A nanobody against the sporulation protein YabP, substitution by substitution

The most distinctive feature of this site is a phenylalanine, a broad aromatic ring on a strand of the target, offered to whatever settles against it. The target is sporulation protein YabP from an Oscillospiraceae bacterium, and the binder is a nanobody, a single antibody domain that reaches its target mainly through three loops, CDR1, CDR2 and CDR3. All the structures are models, and every effect on binding described here was calculated, not measured at the bench.

Target sequence: MDGGVFMQNNSIAAPQNIVMENRKNLRVSGVKDIDSFTETRIVLSTIMGELVIRGEDLHVTALDAETGDFSMTGNISSCVYSRKSVMDGPIKKLFR
Starting nanobody sequence: EVQLVESGGGLVQAGGSLRLSCVASGIDLKNGETAWYRQPPGNERDWVATIVVSRTRYADSVKGRFTVSRDNAKNTLYLQMNSLEPEDTATYYCWDYAHKIWGQGTLVTVSS

This is the structural model for those sequences.
């Protein structure tokens, strides 16, 4: 850290944190809801958009509805913000 | 200190209903993923149903007949079993994924 208190880092630019340990444990802040879950796919609605987690043996350990703190376990293969389709007229016309 | 205790099992005729309970102590069920499993005689434990927050999932063999629910005030997980079939005969266990703990099980016997 650049000499400040550790809690004073640049949280304004990224209020959400994602922490993955050993591809086995994942913690995510700013989670609004679990949109779907299976042992191979968990979809989260978050303050920074939809987050899709894929893997095997996936299980939710906690979602605290008051704090938005989410945690899970499993064999994690990916953790990706999904890209929602954005209807840009010029771009869509180019790919007709 | 963490304990899950199942109850509500018994003998029931085919077509009947039972409601199982799983009372948790030392943990709070409302925020986590908890599940029902069952072990038929001479077989391995099979997944039955899962609840996480308000979302539920069911094994294909029990969809439309079983309903999992949770009473947060009583810290209790329920399994409502309707239209029971002899193939539903098993010892039913609750499981907490966060703490990796099983209950002791409750026996359900469905007679034809």
């Amino acid at each position: 850290m650049d000499g400040g208190v550790f809690m004073q880092n640049n949280s304004i630019a990224a209020p959400q944190n994602i922490v993955m340990e050993n591809r086995k444990n994942l913690r995510v802040s700013g989670v609004k809801d679990i949109d779907s879950f299976t042992e191979t796919r968990i979809v989260l609605s978050t303050i920074m958009g939809e987050l899709v987690i894929r893997g095997e043996d996936l299980h939710v350990t906690a979602l605290d509805a008051e704090t938005g703190d989410f945690s899970m376990t499993g064999n994690i293969s990916s953790c990706v913000y999904s890209r929602k389709s954005v209807m840009d007229g010029p771009i869509k016309k180019l790919f007709r | 200190e963490v304990q899950l205790v199942e109850s509500g099992g018994g003998l029931v005729q085919a077509g009947g209903s039972l409601r199982l309970s799983c009372v948790a102590s030392g943990i709070d069920l409302k925020n986590g993923e908890t599940a029902w499993y069952r072990q038929p005689p001479g077989n391995e434990r099979d997944w039955v149903a899962t609840i996480v927050v308000s979302r539920t999932r069911y094994a294909d063999s029990v969809k439309g007949r079983f309903t999992v629910s949770r009473d947060n005030a009583k810290n209790t997980l329920y399994l409502q079993m309707n239209s029971l079939e002899p193939e539903d005969t098993a010892t039913y266990y609750c499981w907490d994924y966060a703490h990796k703990i099983w209950g002791q099980g409750t026996l359900v016997t469905v007679s034809s």

Residues are numbered sequentially along each chain, not by an antibody scheme. The phenylalanine is Phe37 of the target. Around it lie a strand running from Asp33 to Thr38 and another from His59 to Leu63. In the starting model, the nanobody's CDR2 covered Phe37 with Thr50, Val52, Arg55 and Arg57, while Val53 touched Leu63. In CDR1, Asn31 met Leu63 and Glu33 met His59 and Val60. In CDR3, Tyr97 lay against His59 and Ala98 against Thr61. Each design below was compared with the template, meaning the best design so far.

The first design carried G32R/R57S, in CDR1 and CDR2. Predicted binding was much weaker, and the template stayed as it was. Gly32 had only grazed Val60, Thr61 and Ala62, while the Arg57 side chain had hydrogen-bonded to the backbone of Phe37 and packed on Phe37 and Thr38. The variant could not be placed with confidence, so there are no new contacts to read. A long, charged arginine in place of glycine may have been too bulky, but the pair cannot be separated.

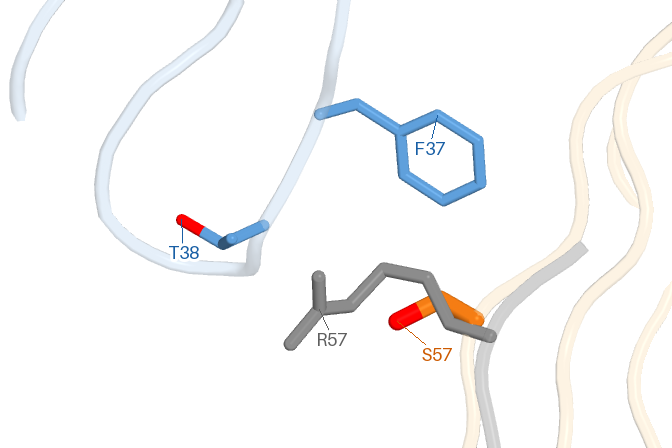
Close-up of R57S near target residues Phe37 and Thr38, with the old side chain gray, the new one orange and the target's residues blue. The close-ups each come from a single predicted structure, whose polar contacts are dashed; the description keeps to bonds found in a majority of the models.

E33Q, in CDR1, left predicted binding about the same, and the template was kept. The glutamate side chain had hydrogen-bonded to His59 and to the backbone of Val60. Glutamine lost the bond to His59 but kept the one to Val60, and still packed on both residues. The negative charge therefore seems to have mattered little here.

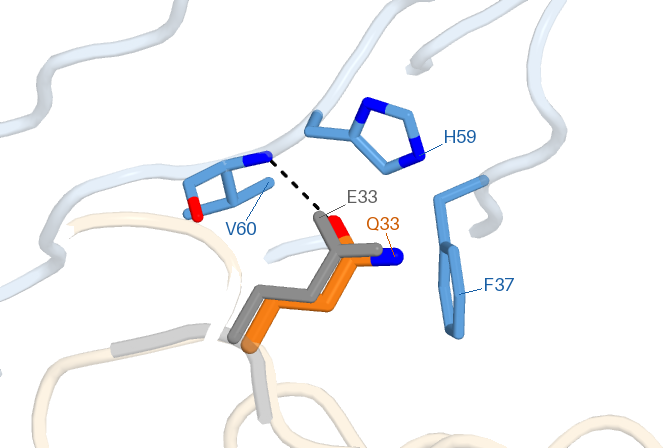
Close-up of E33Q with target residues Phe37, His59 and Val60.

V53R, in CDR2, gave stronger predicted binding and became the new template. Val53 had only packed on Leu63. Arg53 kept that contact and added a salt bridge to Asp33, and this pairing of opposite charges probably accounts for the gain.

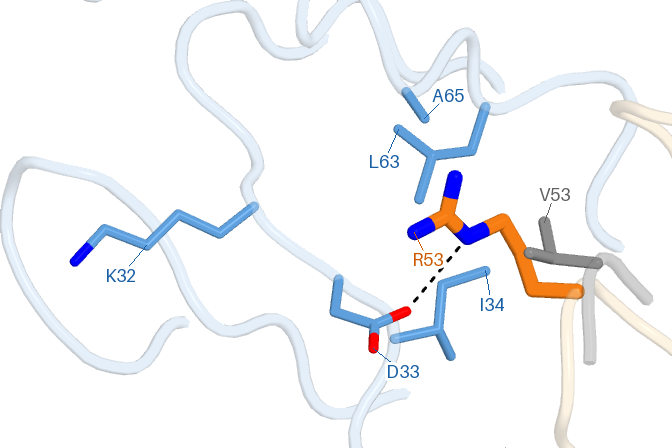
Close-up of V53R with target residues Lys32, Asp33, Ile34, Leu63 and Ala65.

T50G, also in CDR2, made predicted binding much weaker, so Arg53 was carried on without it. Thr50 had packed on Phe37. The model found no trustworthy placement for the glycine variant. Glycine has no side chain to lay against the ring, which is the likeliest reason.

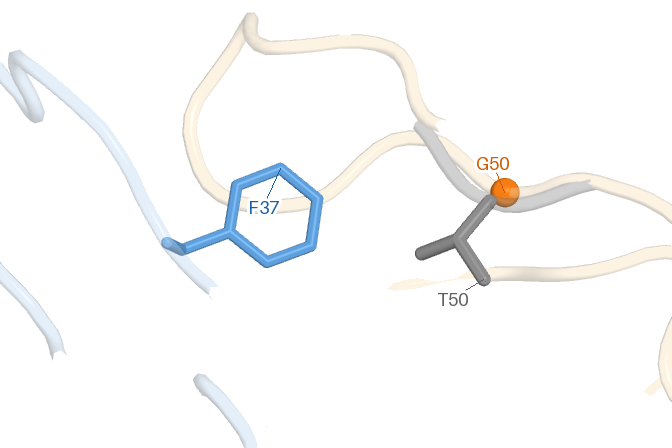
Close-up of T50G, laid onto the earlier design's pose, with target residue Phe37.

With R55K, predicted binding was stronger, and Lys55 joined Arg53 in the template. The arginine side chain had hydrogen-bonded to the backbone of both Ile34 and Asp35; lysine kept only the bond to Asp35, while still packing on Asp35 and Phe37. On paper that is one contact fewer, so the contacts do not explain the improvement.

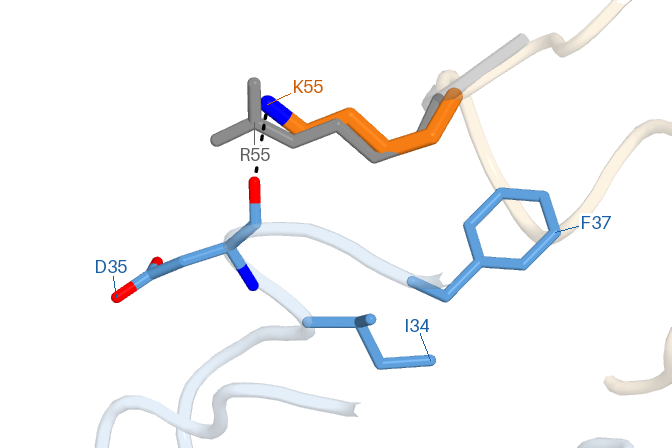
Close-up of R55K with target residues Ile34, Asp35 and Phe37.

V52I, a CDR2 substitution that adds a single carbon, weakened predicted binding and was not kept. Both side chains packed on Phe37 and Val60, so the contacts look alike. The extra bulk may simply fit less well in a space that valine already filled.

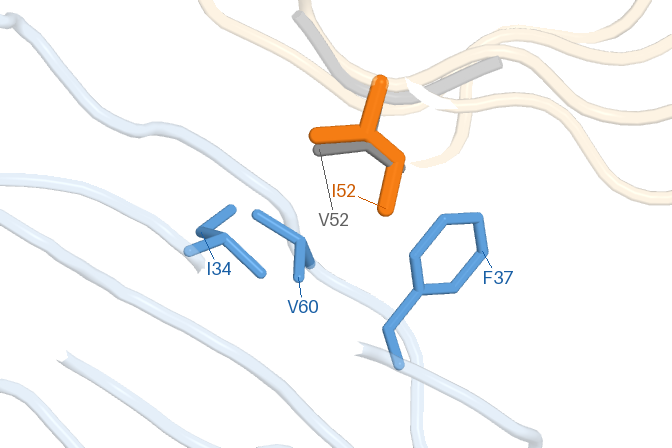
Close-up of V52I with target residues Ile34, Phe37 and Val60.

The next design, Y97S/A98Y, changed two neighbors in CDR3. Predicted binding was much weaker, and the template did not change. Tyr97 had packed on His59 and Ala98 on Thr61, but the variant had no dependable pose. The design took an aromatic ring away from His59 and put a large one beside Thr61; either could have done the harm, and nothing here tells them apart.

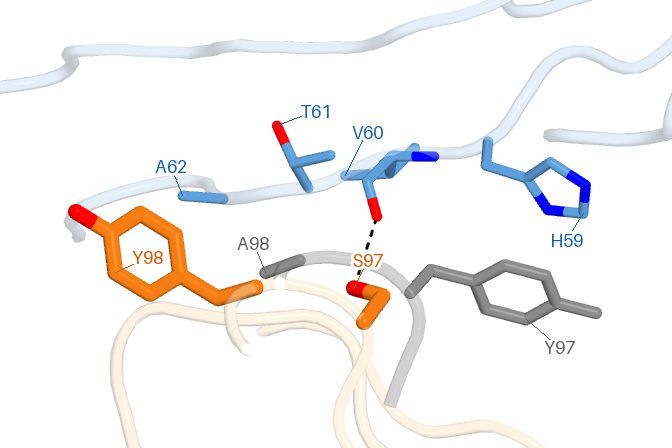
Close-up of Y97S/A98Y with target residues His59, Val60, Thr61 and Ala62.

N31S, in CDR1, made no real difference to predicted binding, and Asn31 was retained. The asparagine had packed on Leu63 and formed a backbone-to-backbone hydrogen bond with it. Serine gave up the packing but kept the bond, which does not depend on the side chain. That probably explains why so little changed.

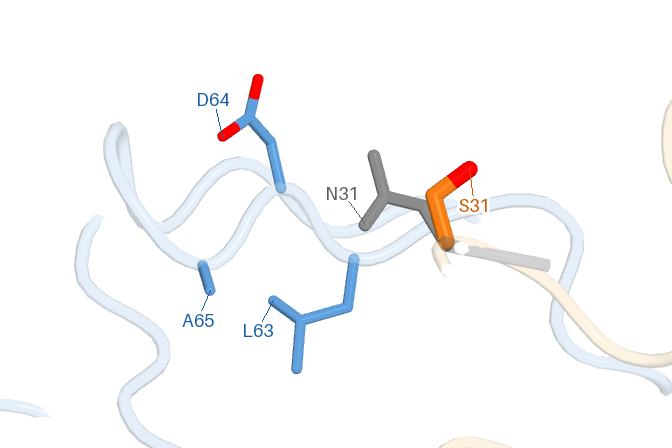
Close-up of N31S with target residues Leu63, Asp64 and Ala65.

E33V returned to the CDR1 position where glutamine had been neutral. This time predicted binding was much weaker, and Glu33 stayed. Its side chain had bonded to His59 and to the Val60 backbone, and its own backbone had also bonded to Val60's. The valine variant could not be docked reliably. Unlike glutamine, valine cannot make side-chain hydrogen bonds, a plausible cause in this template.

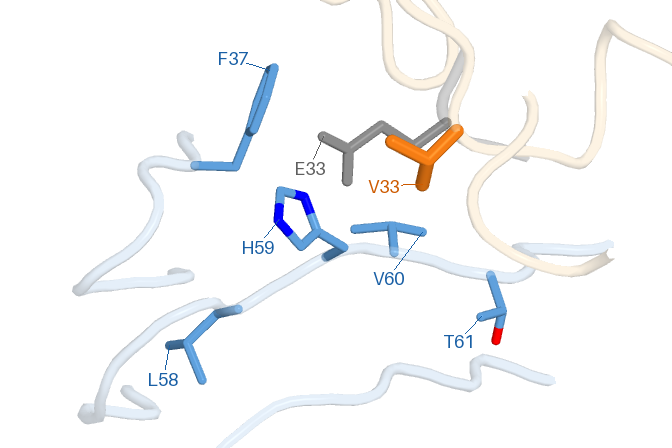
Close-up of E33V, laid onto the earlier design's pose, with target residues Phe37, Leu58, His59, Val60 and Thr61.

T50Y/R57H/Y97F altered two CDR2 positions and one in CDR3, and predicted binding fell to much weaker. The template was left alone. Thr50 had packed on Phe37, Arg57 on Phe37 and Thr38, and Tyr97 on His59; none of the replacements could be located with any certainty. Tyrosine is far larger than threonine and may have crowded Phe37, but the loss belongs to the three together.

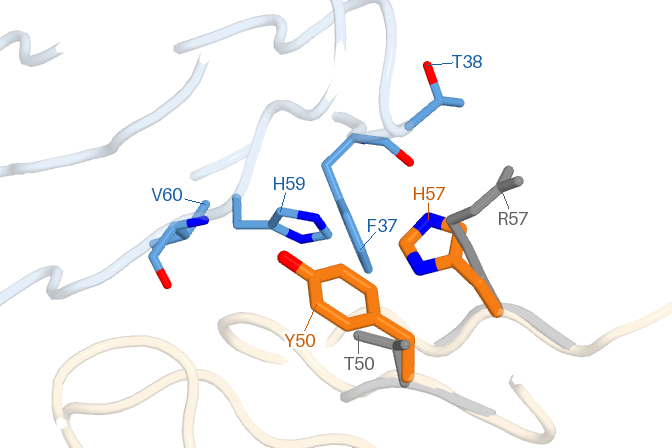
Close-up of R57H/T50Y, laid onto the earlier design's pose, with target residues Phe37, Thr38, His59 and Val60.

A98S, in CDR3, gave weaker predicted binding, and Ala98 was kept. Alanine and serine both packed on Thr61, so the listed contacts show no difference. One possibility is that the added hydroxyl was buried without a partner.

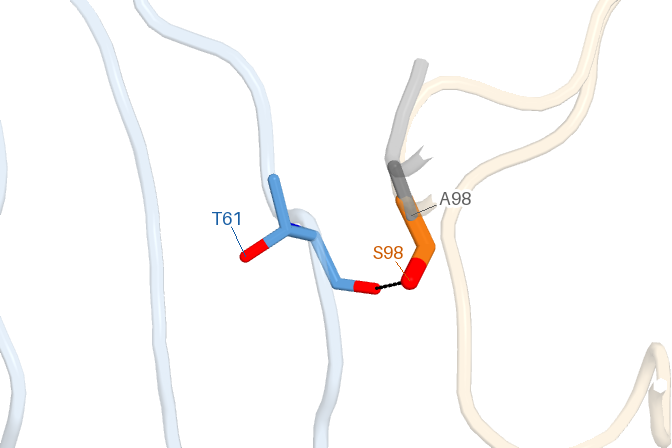
Close-up of A98S with target residue Thr61.

R53Q/Y97W combined a CDR2 and a CDR3 substitution. Predicted binding was stronger, and both entered the template beside Lys55. Gln53 gave up the salt bridge to Asp33 but kept its packing on Leu63 and added a side-chain hydrogen bond to that residue's backbone. Trp97 packed on His59, as tyrosine had, and also hydrogen-bonded to it. Nearby, Lys55 took over the salt bridge to Asp33 and exchanged its bond to the Asp35 backbone for one to Ile34's, while Asn31 also came to touch Asp64. With lysine supplying the positive charge, arginine at 53 may have become dispensable, but the gain cannot be divided between the two substitutions.

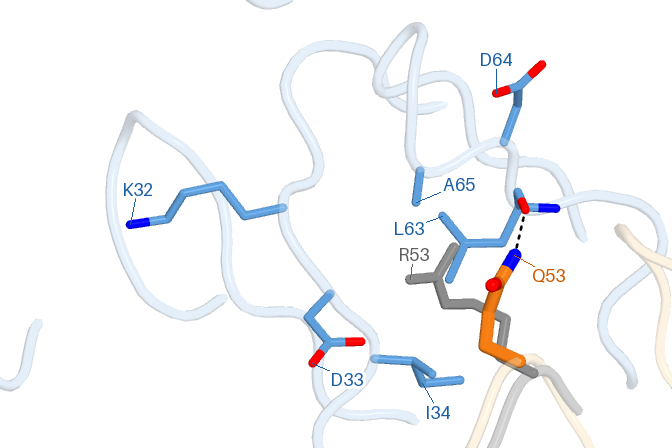
Close-up of R53Q with target residues Lys32, Asp33, Ile34, Leu63, Asp64 and Ala65.

N31S/E33R/A98G touched CDR1 twice and CDR3 once. Predicted binding was much weaker, and the template stood. Asn31 had met Leu63 and Asp64, Glu33 had bonded to His59 and Val60, and Ala98 had packed on Thr61. No confident arrangement emerged for the variant. N31S had been neutral alone, in an earlier template, so suspicion leans toward the other two, perhaps toward the reversed charge at 33.

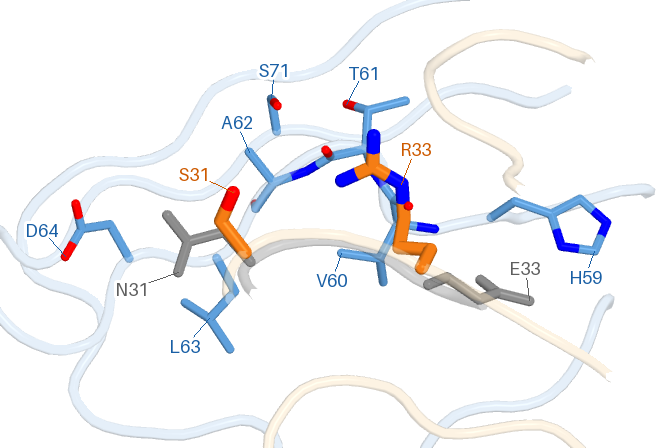
Close-up of E33R/N31S, laid onto the earlier design's pose, with target residues His59, Val60, Thr61, Ala62, Leu63, Asp64 and Ser71.

N31R/T50V/K55R also produced much weaker predicted binding, and none of it was adopted. Asn31 had met Leu63 and Asp64, Thr50 had packed on Phe37, and Lys55 had joined Asp33, the Ile34 backbone and Phe37. The variant's position was too uncertain to interpret. Arginine at 55 had already compared poorly with lysine, which may be part of the story, but the drop cannot be assigned.

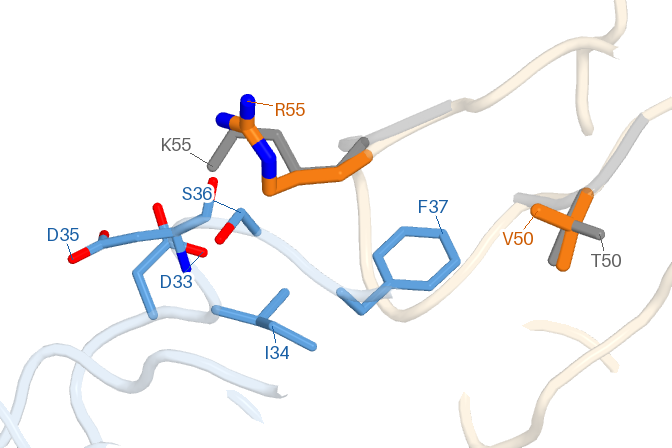
Close-up of K55R/T50V, laid onto the earlier design's pose, with target residues Asp33, Ile34, Asp35, Ser36 and Phe37.

In N31R/T50R/V52I, predicted binding was again much weaker and the template unchanged, although this variant was placed at the site. Arg31 kept the backbone bond to Leu63 and gained a salt bridge to Asp64. Arg50 packed on Phe37 and His59 and hydrogen-bonded to His59 and the Leu58 backbone. Ile52 lost valine's contact with Ile34 but still met Phe37 and Val60. The contacts, richer overall, do not explain the result; V52I had been unfavorable alone, but by a smaller margin.

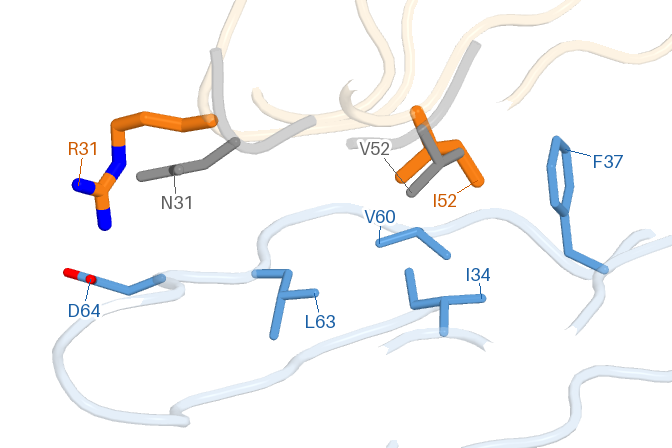
Close-up of N31R/V52I with target residues Ile34, Phe37, Val60, Leu63 and Asp64.

N31D/E33V/R57S gave stronger predicted binding and became the template. The whole pose shifted. Asp31 only skimmed Leu63, where asparagine had packed and bonded. Val33 gave up glutamate's hydrogen bonds and packed on Val60, Thr61 and Ala62. Ser57 kept the side-chain bond to the Phe37 backbone and the packing on Phe37, though not on Thr38. Framework residue Trp47 now reached Glu39 and His59, and Trp97 gained Thr61 while losing its hydrogen bond to His59. Gln53 lost its bond to Leu63, and Lys55 its packing on Phe37. Greasy contact by Val33 may have helped in the new pose, but E33V alone had been very unfavorable in an earlier template, so the credit stays with the combination.

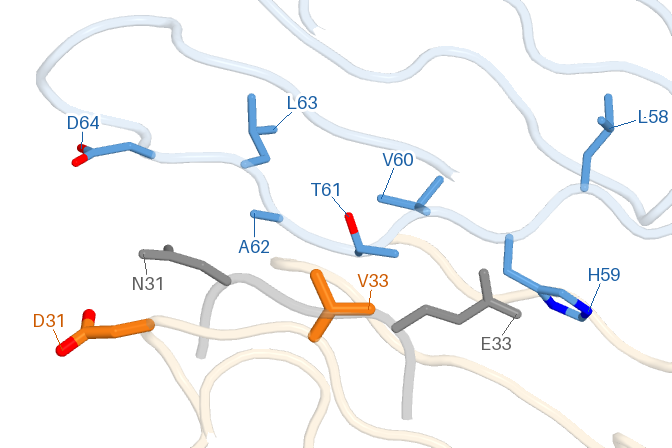
Close-up of E33V/N31D with target residues Leu58, His59, Val60, Thr61, Ala62, Leu63 and Asp64.

S57V, in CDR2, then made predicted binding much weaker, and Ser57 remained. Valine still packed on Phe37 but lost the hydrogen bond to its backbone. Since valine's side chain cannot form such a bond, that is the probable cause.

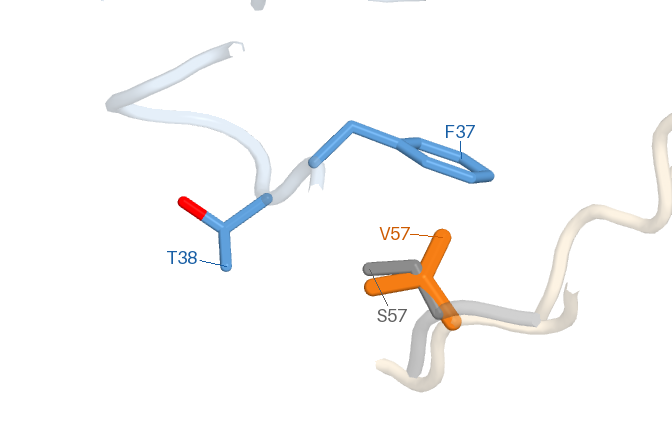
Close-up of S57V with target residues Phe37 and Thr38.

D31Y, in CDR1, left predicted binding essentially level, and Asp31 was kept. Aspartate and tyrosine alike only brushed Leu63. In this pose the side chain seems to sit too far out to matter much.

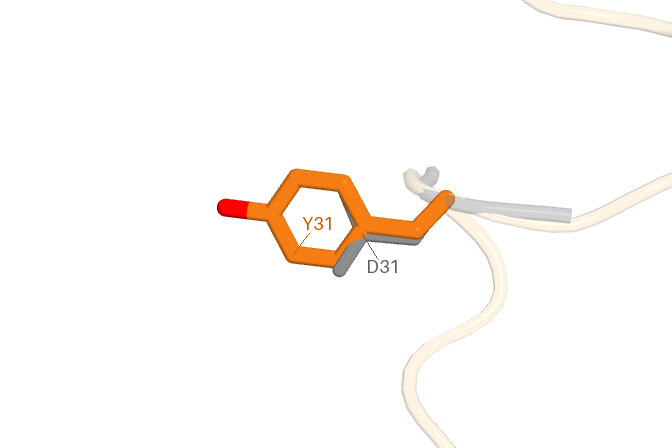
Close-up of D31Y, with no target residue close enough to be drawn.

D31V/V33L/Q53V put three hydrophobic side chains into CDR1 and CDR2. Predicted binding was much weaker, and the template held. Asp31 had barely met Leu63, Val33 had packed on Val60, Thr61 and Ala62, and Gln53 had packed on Leu63. No clear pose was recovered. Leucine may have been too large for valine's place, but the three were never tested separately.

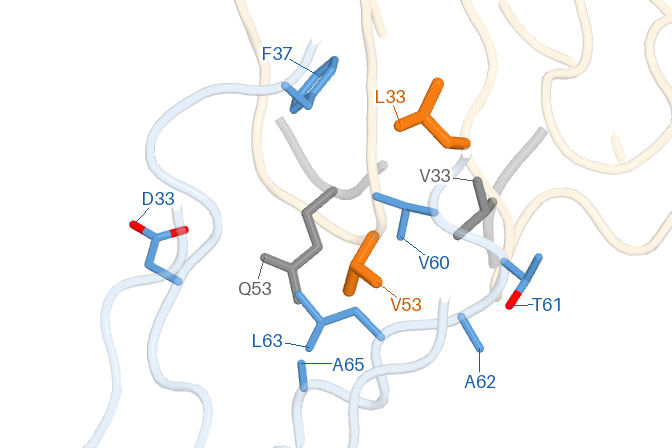
Close-up of V33L/Q53V with target residues Asp33, Phe37, Val60, Thr61, Ala62, Leu63 and Ala65.

The best design overall was therefore the one that brought in N31D/E33V/R57S on top of R55K, Y97W and glutamine at 53. Its predicted binding was far stronger than that of the starting nanobody, and its interface was modelled with confidence.

Final nanobody sequence: EVQLVESGGGLVQAGGSLRLSCVASGIDLKDGVTAWYRQPPGNERDWVATIVQSKTSYADSVKGRFTVSRDNAKNTLYLQMNSLEPEDTATYYCWDWAHKIWGQGTLVTVSS

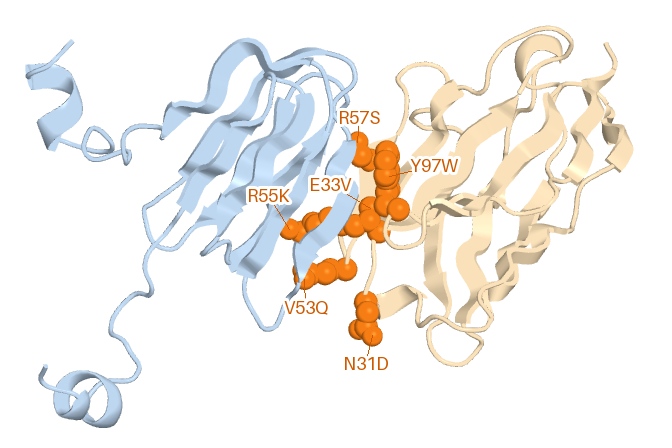
The whole final complex, target pale blue and binder pale orange, with the side chains that differ from the start shown as orange spheres.

What the predictions favor at this target begins with Phe37. Position 50 of the binder should keep a small side chain that touches the ring: threonine served throughout, glycine alone was very costly, and tyrosine, valine and arginine appeared only in combinations that did badly. Valine suits position 52, where isoleucine was worse alone. Position 57 wants a side chain that can hydrogen-bond to the Phe37 backbone; serine did this in the final pose and valine could not.

At the Asp33 end, a positive charge is favored. Lysine at 55 beat arginine in the one direct comparison, and in the final model it holds Asp33 and the Ile34 backbone. Position 53 is more adaptable: arginine improved on valine early, and glutamine later worked alongside Trp97.

Along the strand from His59 to Leu63, an aromatic residue at 97 is favored, with tryptophan in the best design, though its separate contribution was never isolated. Position 98 should stay alanine, since even serine was worse. Position 33 depends on its surroundings: glutamate or glutamine suited the early pose, valine the final one, so it is best changed together with its neighbors. Position 31 tolerates variety, and its side chain carries little of the interface. Things to avoid are extra bulk at 52, loss of the side chain at 50, loss of hydrogen bonding at 57 and, more tentatively, arginine at 32. More contacts alone are no guarantee, as the design with arginine at 31 and 50 showed.